Mutating an antibody against a dihydrolipoamide acyltransferase

The target is the dihydrolipoamide acyltransferase (E2) component of a pyruvate/2-oxoglutarate dehydrogenase complex from Novosphingobium, possibly just one domain of it. The site consists mainly of two loops and the strands beside them.

Target sequence: MAVEILLPQTTPTAQRDRVTRWFAHDGDTVREGEPLFALESGNNTIAAPASGVLKINASSDASYEVGTVLGYID

Starting antibody Fv: VH: EVQLQQSGAEIVRSGASVKLSCAASGFDVSSVNIHWVKQRPEQGLEWIGWILISAGLTAYAPKFQGKATMTADTSSNTAYLQLSRLTSEDTAVYFCNGALILGKNDLELYWGQGTTLTVSS VL: DVLMTQTPLSLPVSLGDQASISCRSSQSLLDSEGNNYLEWYLQKPGQSPKLLIYKASIRASGVPDRFSGSGSGTDFTLKISRVEAEDLGVYYCFQGRHSPLTFGGGTKLEIK

Predicted structure:
């Protein structure tokens, strides 16, 4: 029942974005609604979509296409 | 054909809540970020936020946190904007939009036609 | 919040004129790769906004080549080489670099 963390379209025209940082570490327990990662464009902080254990697939300071699975919460 | 069809005009009393709809045709509402924009005649355009239902993600401009709640229903292929504790400041036209990404530097951005909300005292 | 200042507020033209609209942001809209998070929209009376330009200079699908965007950092310009009747309406610039996302106040392109 893992919740996938997808790279969102933070502006109406974004096709790619840069993950500037994660606010938690791989393996941390996170809570729904807490700051989870930052993107360079738009709203710079994305909240965790669920509570659980974070698994990070996407390194910080790199660009990805909108819709890329950045990680998941289990 | 691809379109976003918004609900009809609403007149709602001050202090109440309202739920505005944005129905997608020609694509799944779950597959795109749906953005919401507020327009008042003398105030121009304001960005409310976006929802990506497939990922369970939302973001709100700070001004709209606590005022607006964005949801979507995949079975009806419809995104919703709920506005609470209405005041005269909420009287506006509300738009939804979503983009279909067709390739590198190739996207089509679709807007709903807008819903006029009037908050009466 | 990033202020987006458009000039002029109203731009009267004759059909066939060149038109130029300015947008200045209170903070740089450049990202770490040199992309500008600046968009231009046209809203005709009674209609929803329509995307014209994104990333400061890229025309959206279906937008005629008489529209061009330029500028970088804090100063941006939208030009219309020969104004047609269908171009009349209110133009908005929009920034996507900084939270919260903000629009300019609008420039009304209208007949003299």
């Amino acid at each position: 029942m893992a919740v996938e963390i997808l790279l969102p379209q933070t502006t109406p025209t974004a096709q790619r974005d840069r993950v500037t940082r994660w606010f938690a570490h791989d393996g941390d327990t996170v809570r729904e609604g807490e700051p989870l990662f930052a993107l360079e464009s738009g709203n710079n902080t994305i909240a965790a979509p669920a509570s659980g254990v974070l698994k990070i697939n996407a390194s910080s300071d790199a660009s990805y296409e909108v819709g890329t699975v950045l990680g998941y919460i289990d | 054909e691809v379109q976003l069809q918004q609900s009809g005009a609403e007149i709602v009393r001050s202090g109440a809540s309202v739920k505005l709809s944005c129905a997608a045709s020609g694509f799944d509402v779950s597959s795109v970020n749906i953005h919401w924009v507020k327009q008042r005649p003398e105030q121009g355009l304001e960005w409310i936020g976006w929802i990506l239902i497939s990922a369970g993600l939302t973001a709100y401009a700070p001004k709209f946190q606590g005022k607006a709640t964005m949801t979507a229903d995949t079975s009806s292929n419809t995104a919703y904007l709920q506005l609470s504790r209405l005041t005269s400041e909420d009287t506006a036209v509300y738009f939804c939009n979503g983009a279909l990404i067709l390739g590198k530097n190739d996207l089509e951005l679709y807007w709903g036609q807008g819903t006029t909300l009037t908050v009466s005292s | 919040d990033v202020l987006m200042t458009q000039t002029p507020l109203s731009l009267p033209v004759s059909l066939g004129d060149q038109a130029s609209i300015s947008c200045r942001s209170s903070q740089s809209l450049l990202d770490s790769e040199g992309n500008n998070y600046l968009e231009w929209y046209l809203q005709k009376p009674g209609q929803s906004p329509k995307l014209l330009i994104y990333k400061a200079s890229i025309r959206a699908s279906g937008v005629p080549d008489r529209f061009s965007g330029s500028g970088s950092g804090t100063d941006f310009t939208l030009k219309i080489s020969r104004v047609e009747a269908e171009d009349l309406g209110v133009y908005y610039c929009f920034q996507g670099r900084h939270s919260p996302l903000t629009f300019g106040g609008g420039t009304k392109l209208e007949i003299k």

Residues are numbered sequentially along each chain. Antibody residues are marked heavy-chain or light-chain, and unmarked ones belong to the target, whose two loops span P8 to Q15 and E40 to N43. All structures and effects on binding come from computation, not measurement. Each candidate is made from the incumbent, the best design so far, and its mutations carry forward only if it replaces that design.

What happens with heavy-chain G56→L and light-chain R97→K? Predicted binding is essentially unchanged, so the starting design stays. The lysine gives up arginine's salt bridge and hydrogen bond to E40 but makes a backbone hydrogen bond with G42, which may compensate. The leucine only grazes V3 and P49.

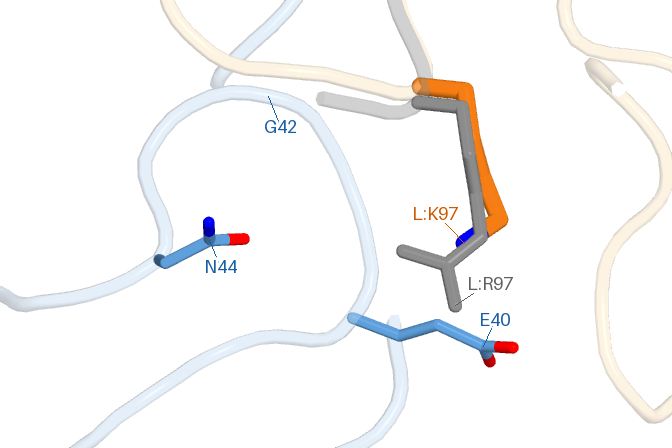
Light-chain R97→K beside E40, G42 and N44, with the old side chain gray, the new one orange and target residues blue. These views use one predicted model apiece and draw its polar contacts as dashes; some don't hold up in repeat predictions, and the text doesn't count them.

How does a candidate with light-chain E33→Y and S99→P fare? Computed binding goes down. Tyrosine lies against R18 and S63, and proline fits more closely than serine against G42, N43 and N44. However, the salt bridge to R18 is gone, and proline restricts the backbone. Either cost could outweigh the added contact.

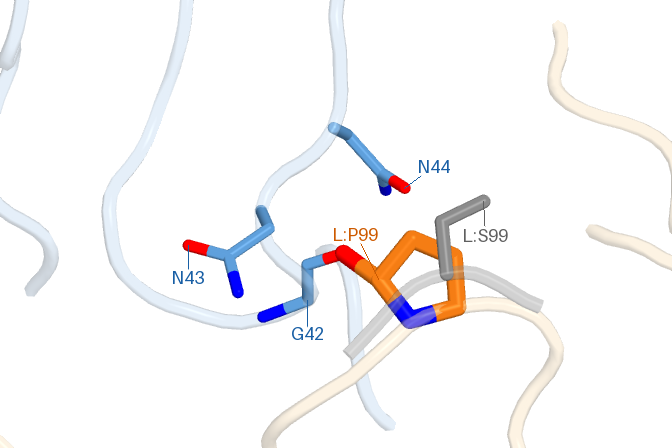
Light-chain S99→P beside G42, N43 and N44.

What about light-chain A60→G and S99→G? The pair is expected to help, and this candidate becomes the incumbent. Light-chain position 60 has no lasting target contact before or after. Light-chain G99, however, forms a backbone hydrogen bond with G42, which serine only brushed. Glycine's small size and flexibility probably let the two backbones meet.

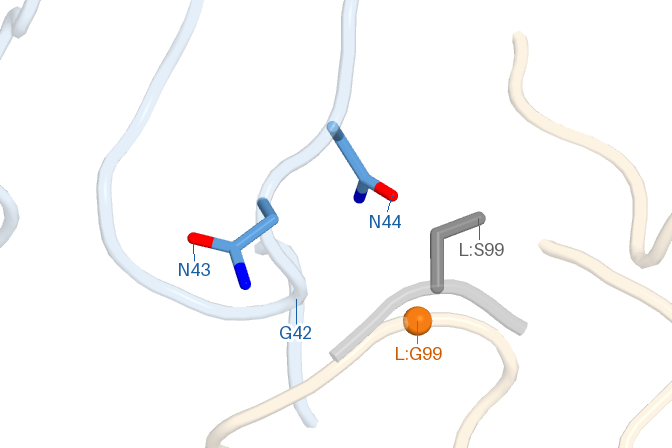
Light-chain S99→G beside G42, N43 and N44.

What follows from heavy-chain W50→F, K104→T and L107→N? The result is a large predicted loss. Phenylalanine still meets P8 and T10 but lacks tryptophan's reach to I46. Asparagine loses leucine's contact with T13, and threonine drops a faint one with Q15. Heavy-chain I101 and G103 also let go of Q15, so the damage may be spread over several positions.

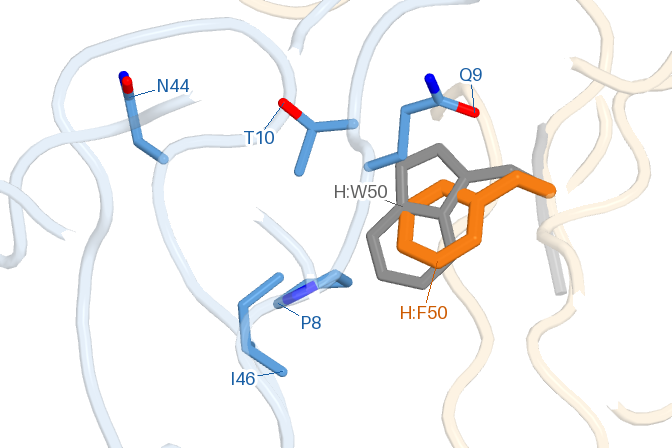
Heavy-chain W50→F among P8, Q9, T10, N44 and I46.

Does heavy-chain L52→V with light-chain Y54→I and R97→G make a difference? Predicted binding is sharply reduced. Valine retains contact with P8, as isoleucine does with T13. Glycine keeps the backbone bond to G42 but loses every arginine interaction with E40 and N43, including the salt bridge. That is the likeliest cause, although heavy-chain A55 and L57 also part from L6 and P8, respectively.

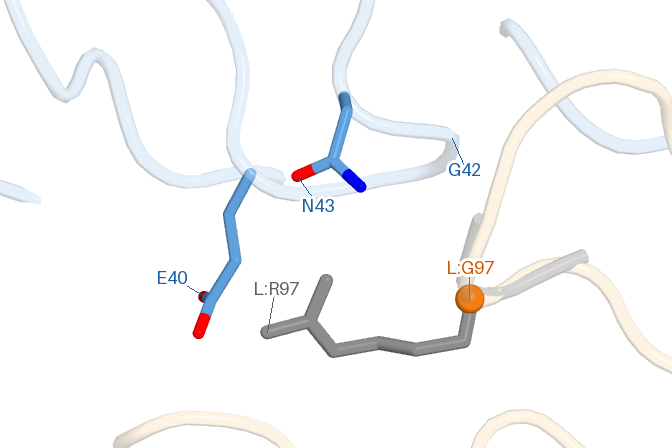
Light-chain R97→G beside E40, G42 and N43.

Where do heavy-chain A59→L and light-chain G99→Y lead? Together they are expected to hurt. Leucine makes fuller contact with N44, and tyrosine preserves the backbone bond to G42, but light-chain R97 no longer rests against E40. The bulky ring may unsettle its own loop.

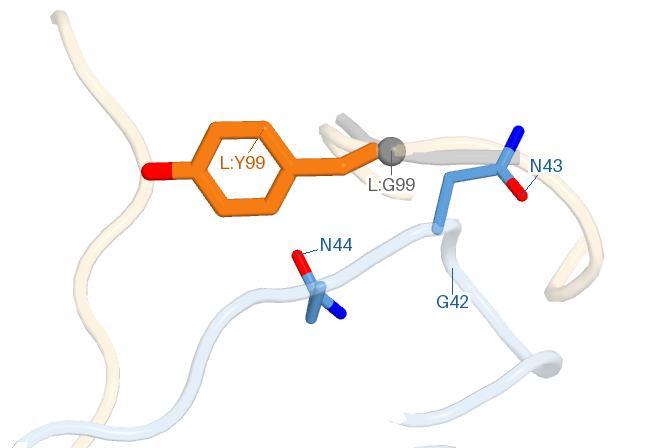
Light-chain G99→Y beside G42, N43 and N44.

What is the effect of heavy-chain N33→S with light-chain D31→N and Y37→Q? Computed binding goes up, and all three mutations enter the incumbent. Serine keeps the old contacts with Q9 and adds a hydrogen bond from its own backbone. Light-chain N31 removes a negative charge near E40, presumably easing repulsion, while glutamine hydrogen-bonds to S41 where tyrosine simply leaned on it. Any of these could contribute.

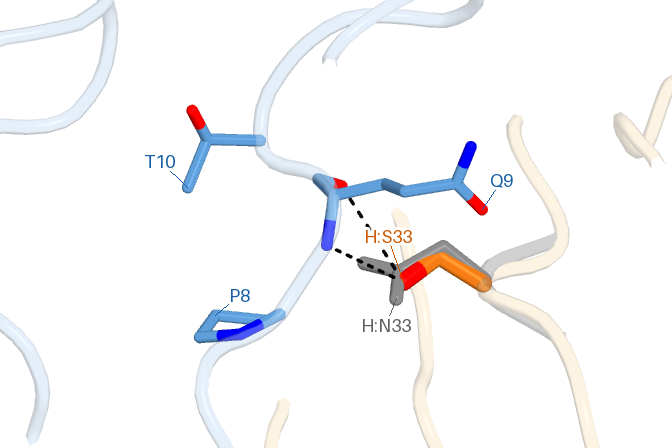
Heavy-chain N33→S beside P8, Q9 and T10.

How do light-chain E33→G, G96→L and G99→Y work out? They bring a steep predicted loss. The complex cannot be modelled reliably, so there are no new contacts to interpret. In the incumbent, the glutamate forms a salt bridge with R16 and both glycines bond to the backbone of G42. Removing the charge and crowding that close approach are plausible causes.

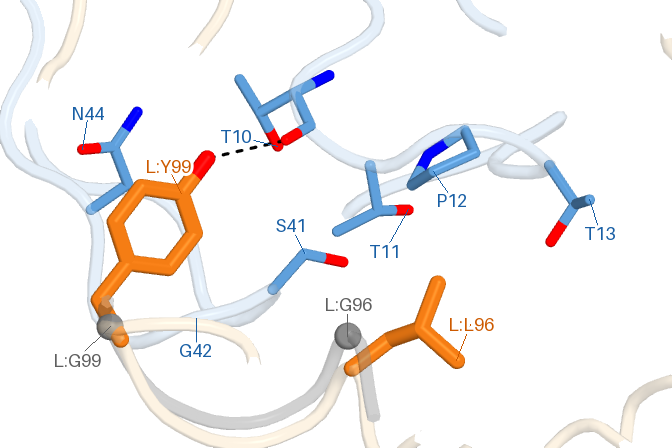
Light-chain G99→Y and G96→L with T10 to T13, S41, G42 and N44.

What comes of heavy-chain G103→M with light-chain G99→Y and L101→Q? Predicted binding is reduced. Replacing the glycines costs their backbone hydrogen bonds, to Q15 from the heavy chain and to G42 from the light chain. Glutamine stays against T11 and bonds to the backbone of T10, but this apparently does not make up the difference.

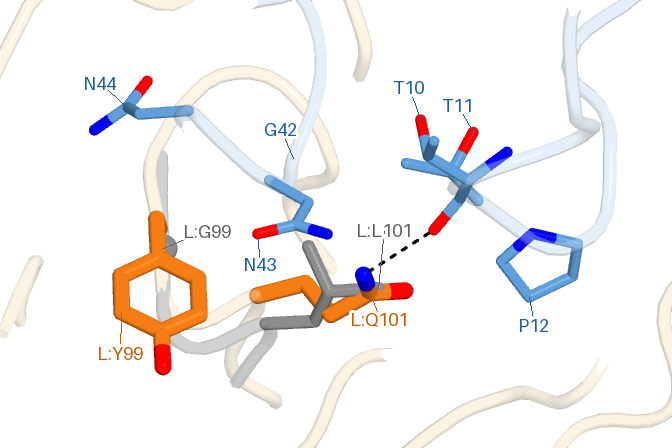
Light-chain L101→Q and G99→Y with T10 to P12 and G42 to N44.

And heavy-chain L52→E with L57→I? This candidate gives a predicted gain and takes over as incumbent. Both new residues keep the old partners: P8 for glutamate, and P8, I46 and P49 for isoleucine. Their own contacts therefore do not explain the result. New backbone hydrogen bonds from heavy-chain A99 to Q9 and light-chain G99 to N43 suggest that the antibody sits a little differently.

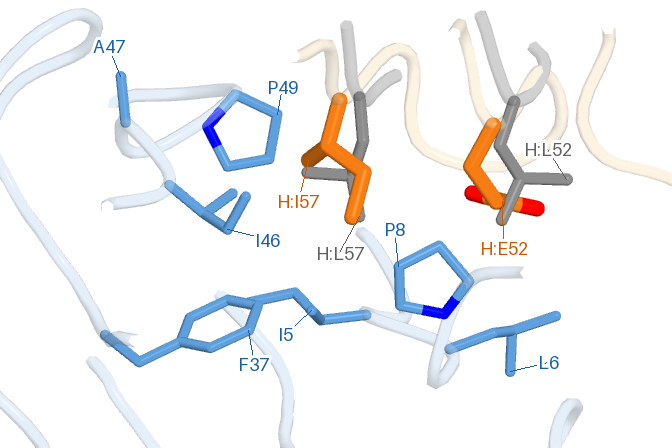
Heavy-chain L57→I and L52→E near L6, P8, I46 and P49.

What if heavy-chain E52→S joins light-chain Y54→L and G96→S? Computed binding drops. Light-chain S96 gains contact with T11 and a backbone bond to G42, but heavy-chain S52 scarcely reaches P8 and the leucine leaves T13. The bond from heavy-chain A99 to Q9 disappears too. A looser hold on these residues may explain the decline.

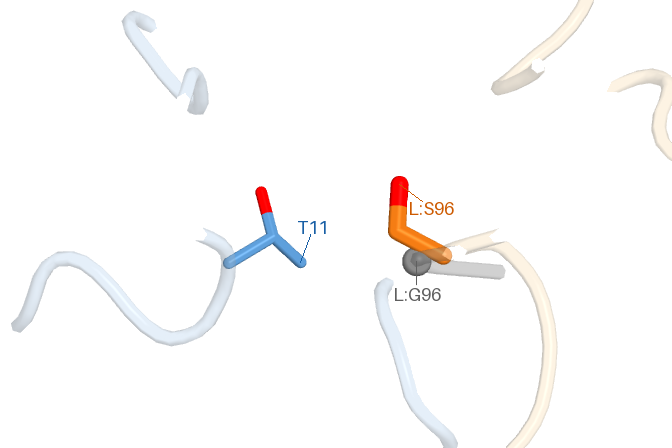
Light-chain G96→S beside T11.

How does the design respond to heavy-chain S33→T and E52→L? Predicted binding holds about level, and the incumbent stays. Threonine still bonds to the backbone of Q9, and leucine touches L6 as well as P8. Some backbone hydrogen bonds to Q9 and N43 are lost, perhaps cancelling the benefit of added packing.

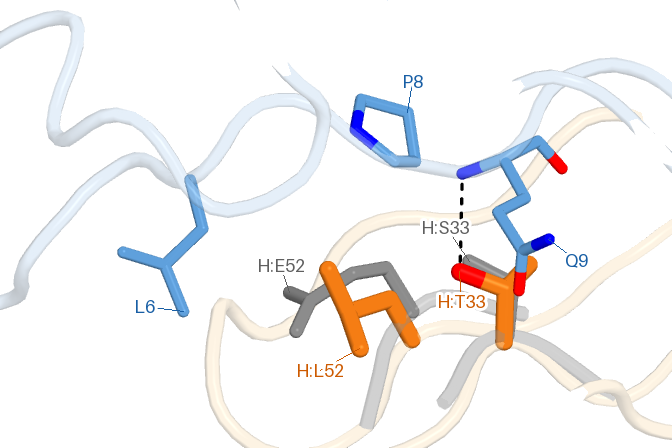
Heavy-chain S33→T and E52→L beside L6, P8 and Q9.

What do heavy-chain T58→R and L109→Y do alongside light-chain L101→I? They are expected to hurt badly. Arginine loses a marginal contact with I46, tyrosine extends from P12 to T13, and isoleucine only skims T11, where leucine sat firmly. These modest changes do not clearly explain so large an effect, though the ring may crowd the loop while isoleucine's branching fits it poorly.

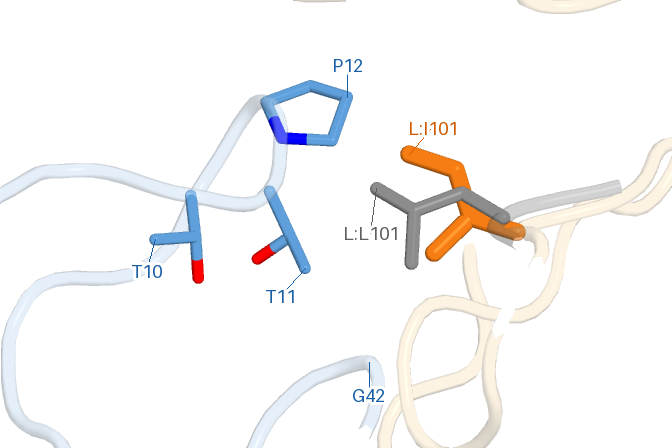
Light-chain L101→I among T10, T11, P12 and G42.

Does anything change with heavy-chain L107→D and light-chain L101→N? There is a predicted loss. Aspartate leaves T13 and hardly reaches Q15, while asparagine exchanges contact with T11 for a hydrogen bond to the backbone of T10. Heavy-chain S33 and A99 also lose their backbone bonds to Q9. Short polar groups seem poor substitutes for leucine's nonpolar surface here.

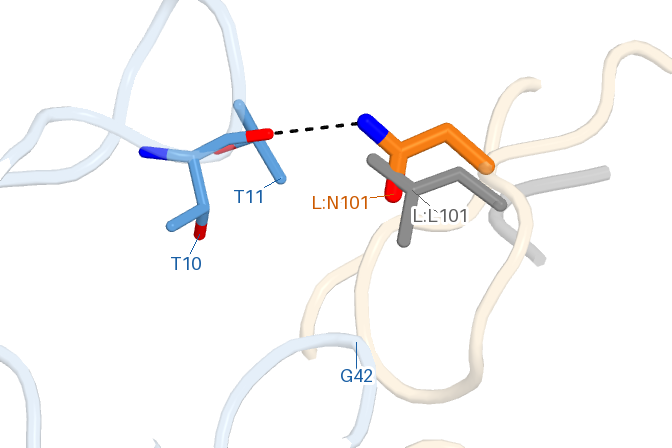
Light-chain L101→N beside T10, T11 and G42.

How about heavy-chain S33→E and I57→M with light-chain L101→F? Computed binding falls a long way. Methionine keeps isoleucine's partners, and phenylalanine spreads across T10, T11, S41 and G42. Yet glutamate, while reaching P8, lacks the bond that serine's backbone made to Q9. Hydrogen bonds from heavy-chain A99 to Q9 and light-chain Q37 to S41 also vanish. The extra bulk may push polar partners apart.

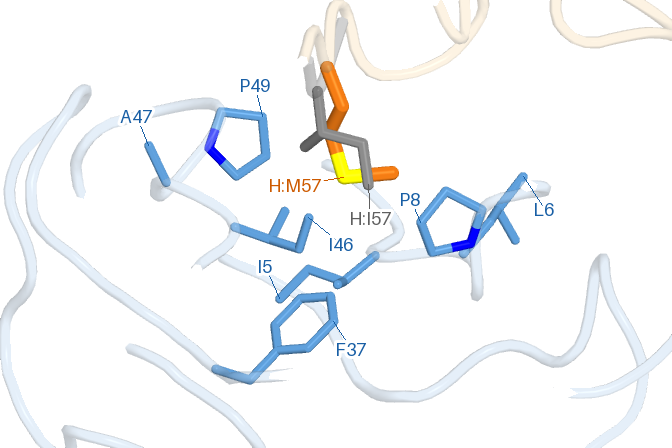
Heavy-chain I57→M near P8, F37, I46 and P49.

What results from heavy-chain S54→T with light-chain Y54→L and H98→D? Predicted binding is much the same, so none is kept. Threonine settles against L6, leucine maintains contact with T13, and aspartate hydrogen-bonds to N43. In apparent exchange, light-chain R97 loses its hydrogen bond to E40 and light-chain G99 its bond to N43.

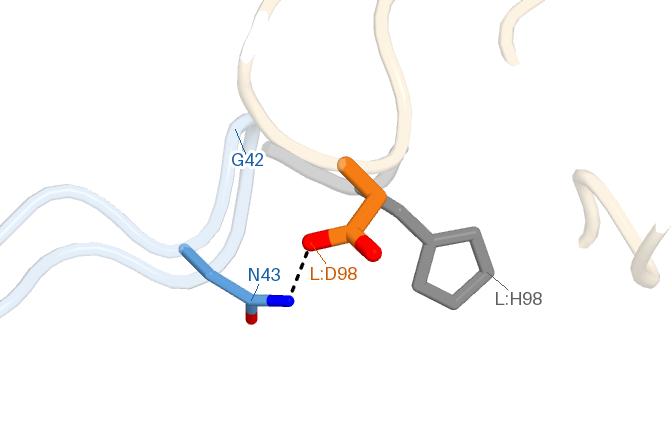
Light-chain H98→D beside G42 and N43.

How does a candidate with heavy-chain L109→S and light-chain F94→L compare? Computed binding hardly moves, and the incumbent stands. Both original residues touch P12. Serine withdraws from it while the new leucine stays in contact, suggesting that P12 tolerates smaller neighbours.

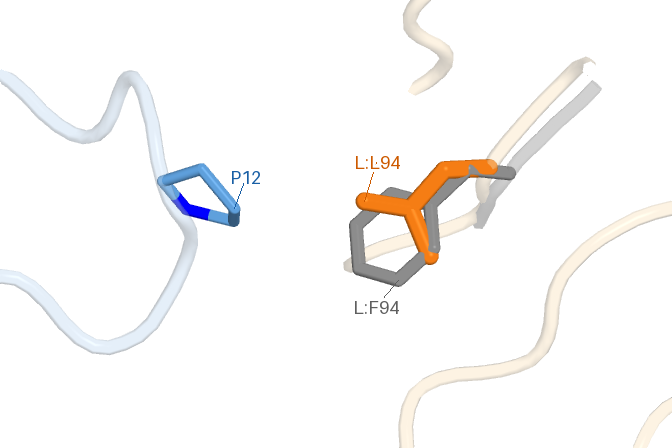
Light-chain F94→L beside P12.

The best design overall carries heavy-chain N33→S, L52→E and L57→I with light-chain D31→N, Y37→Q, A60→G and S99→G. Its predicted binding is greatly improved over the start, and its interface is modelled with confidence.

Final sequence: VH: EVQLQQSGAEIVRSGASVKLSCAASGFDVSSVSIHWVKQRPEQGLEWIGWIEISAGITAYAPKFQGKATMTADTSSNTAYLQLSRLTSEDTAVYFCNGALILGKNDLELYWGQGTTLTVSS VL: DVLMTQTPLSLPVSLGDQASISCRSSQSLLNSEGNNQLEWYLQKPGQSPKLLIYKASIRGSGVPDRFSGSGSGTDFTLKISRVEAEDLGVYYCFQGRHGPLTFGGGTKLEIK

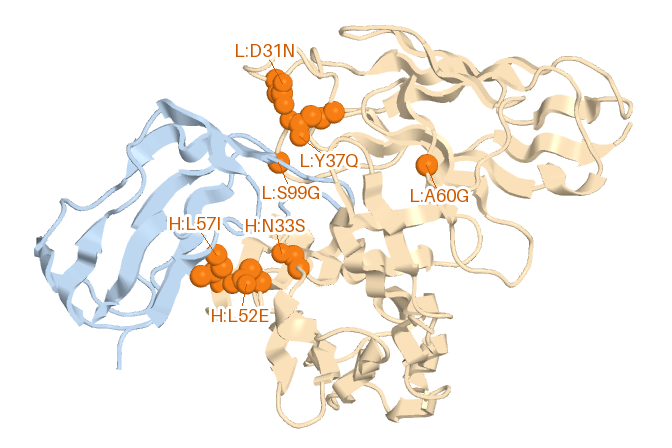
The whole final complex, with the target pale blue, the antibody pale orange and side chains that differ from the start as orange spheres.

What does this target want from a binder? Since every candidate combines mutations, preferences at single positions are inferences. Along P8 to Q15, the predictions favor backbone hydrogen bonds surrounded by nonpolar contact. That means a small polar residue at heavy-chain 33 for Q9, glycine at heavy-chain 103 for Q15, and leucines at light-chain 101 for T11 and heavy-chain 107 for T13 and Q15. Heavy-chain W50 and an aliphatic residue at heavy-chain 57 cover P8 and I46.

Around E40 to N43, the predictions favor a positive side chain at light-chain 97, a neutral one at light-chain 31 and a hydrogen-bonding partner for S41 at light-chain 37. Glycines at light-chain 96 and 99 let the backbones approach, and light-chain E33 pairs with a nearby target arginine. The changes to avoid, by these predictions, are adding bulk at those glycines, stripping the charge from light-chain 33 or 97, shrinking heavy-chain W50, and replacing heavy-chain L107 or light-chain L101, even when the replacement touches more of the target.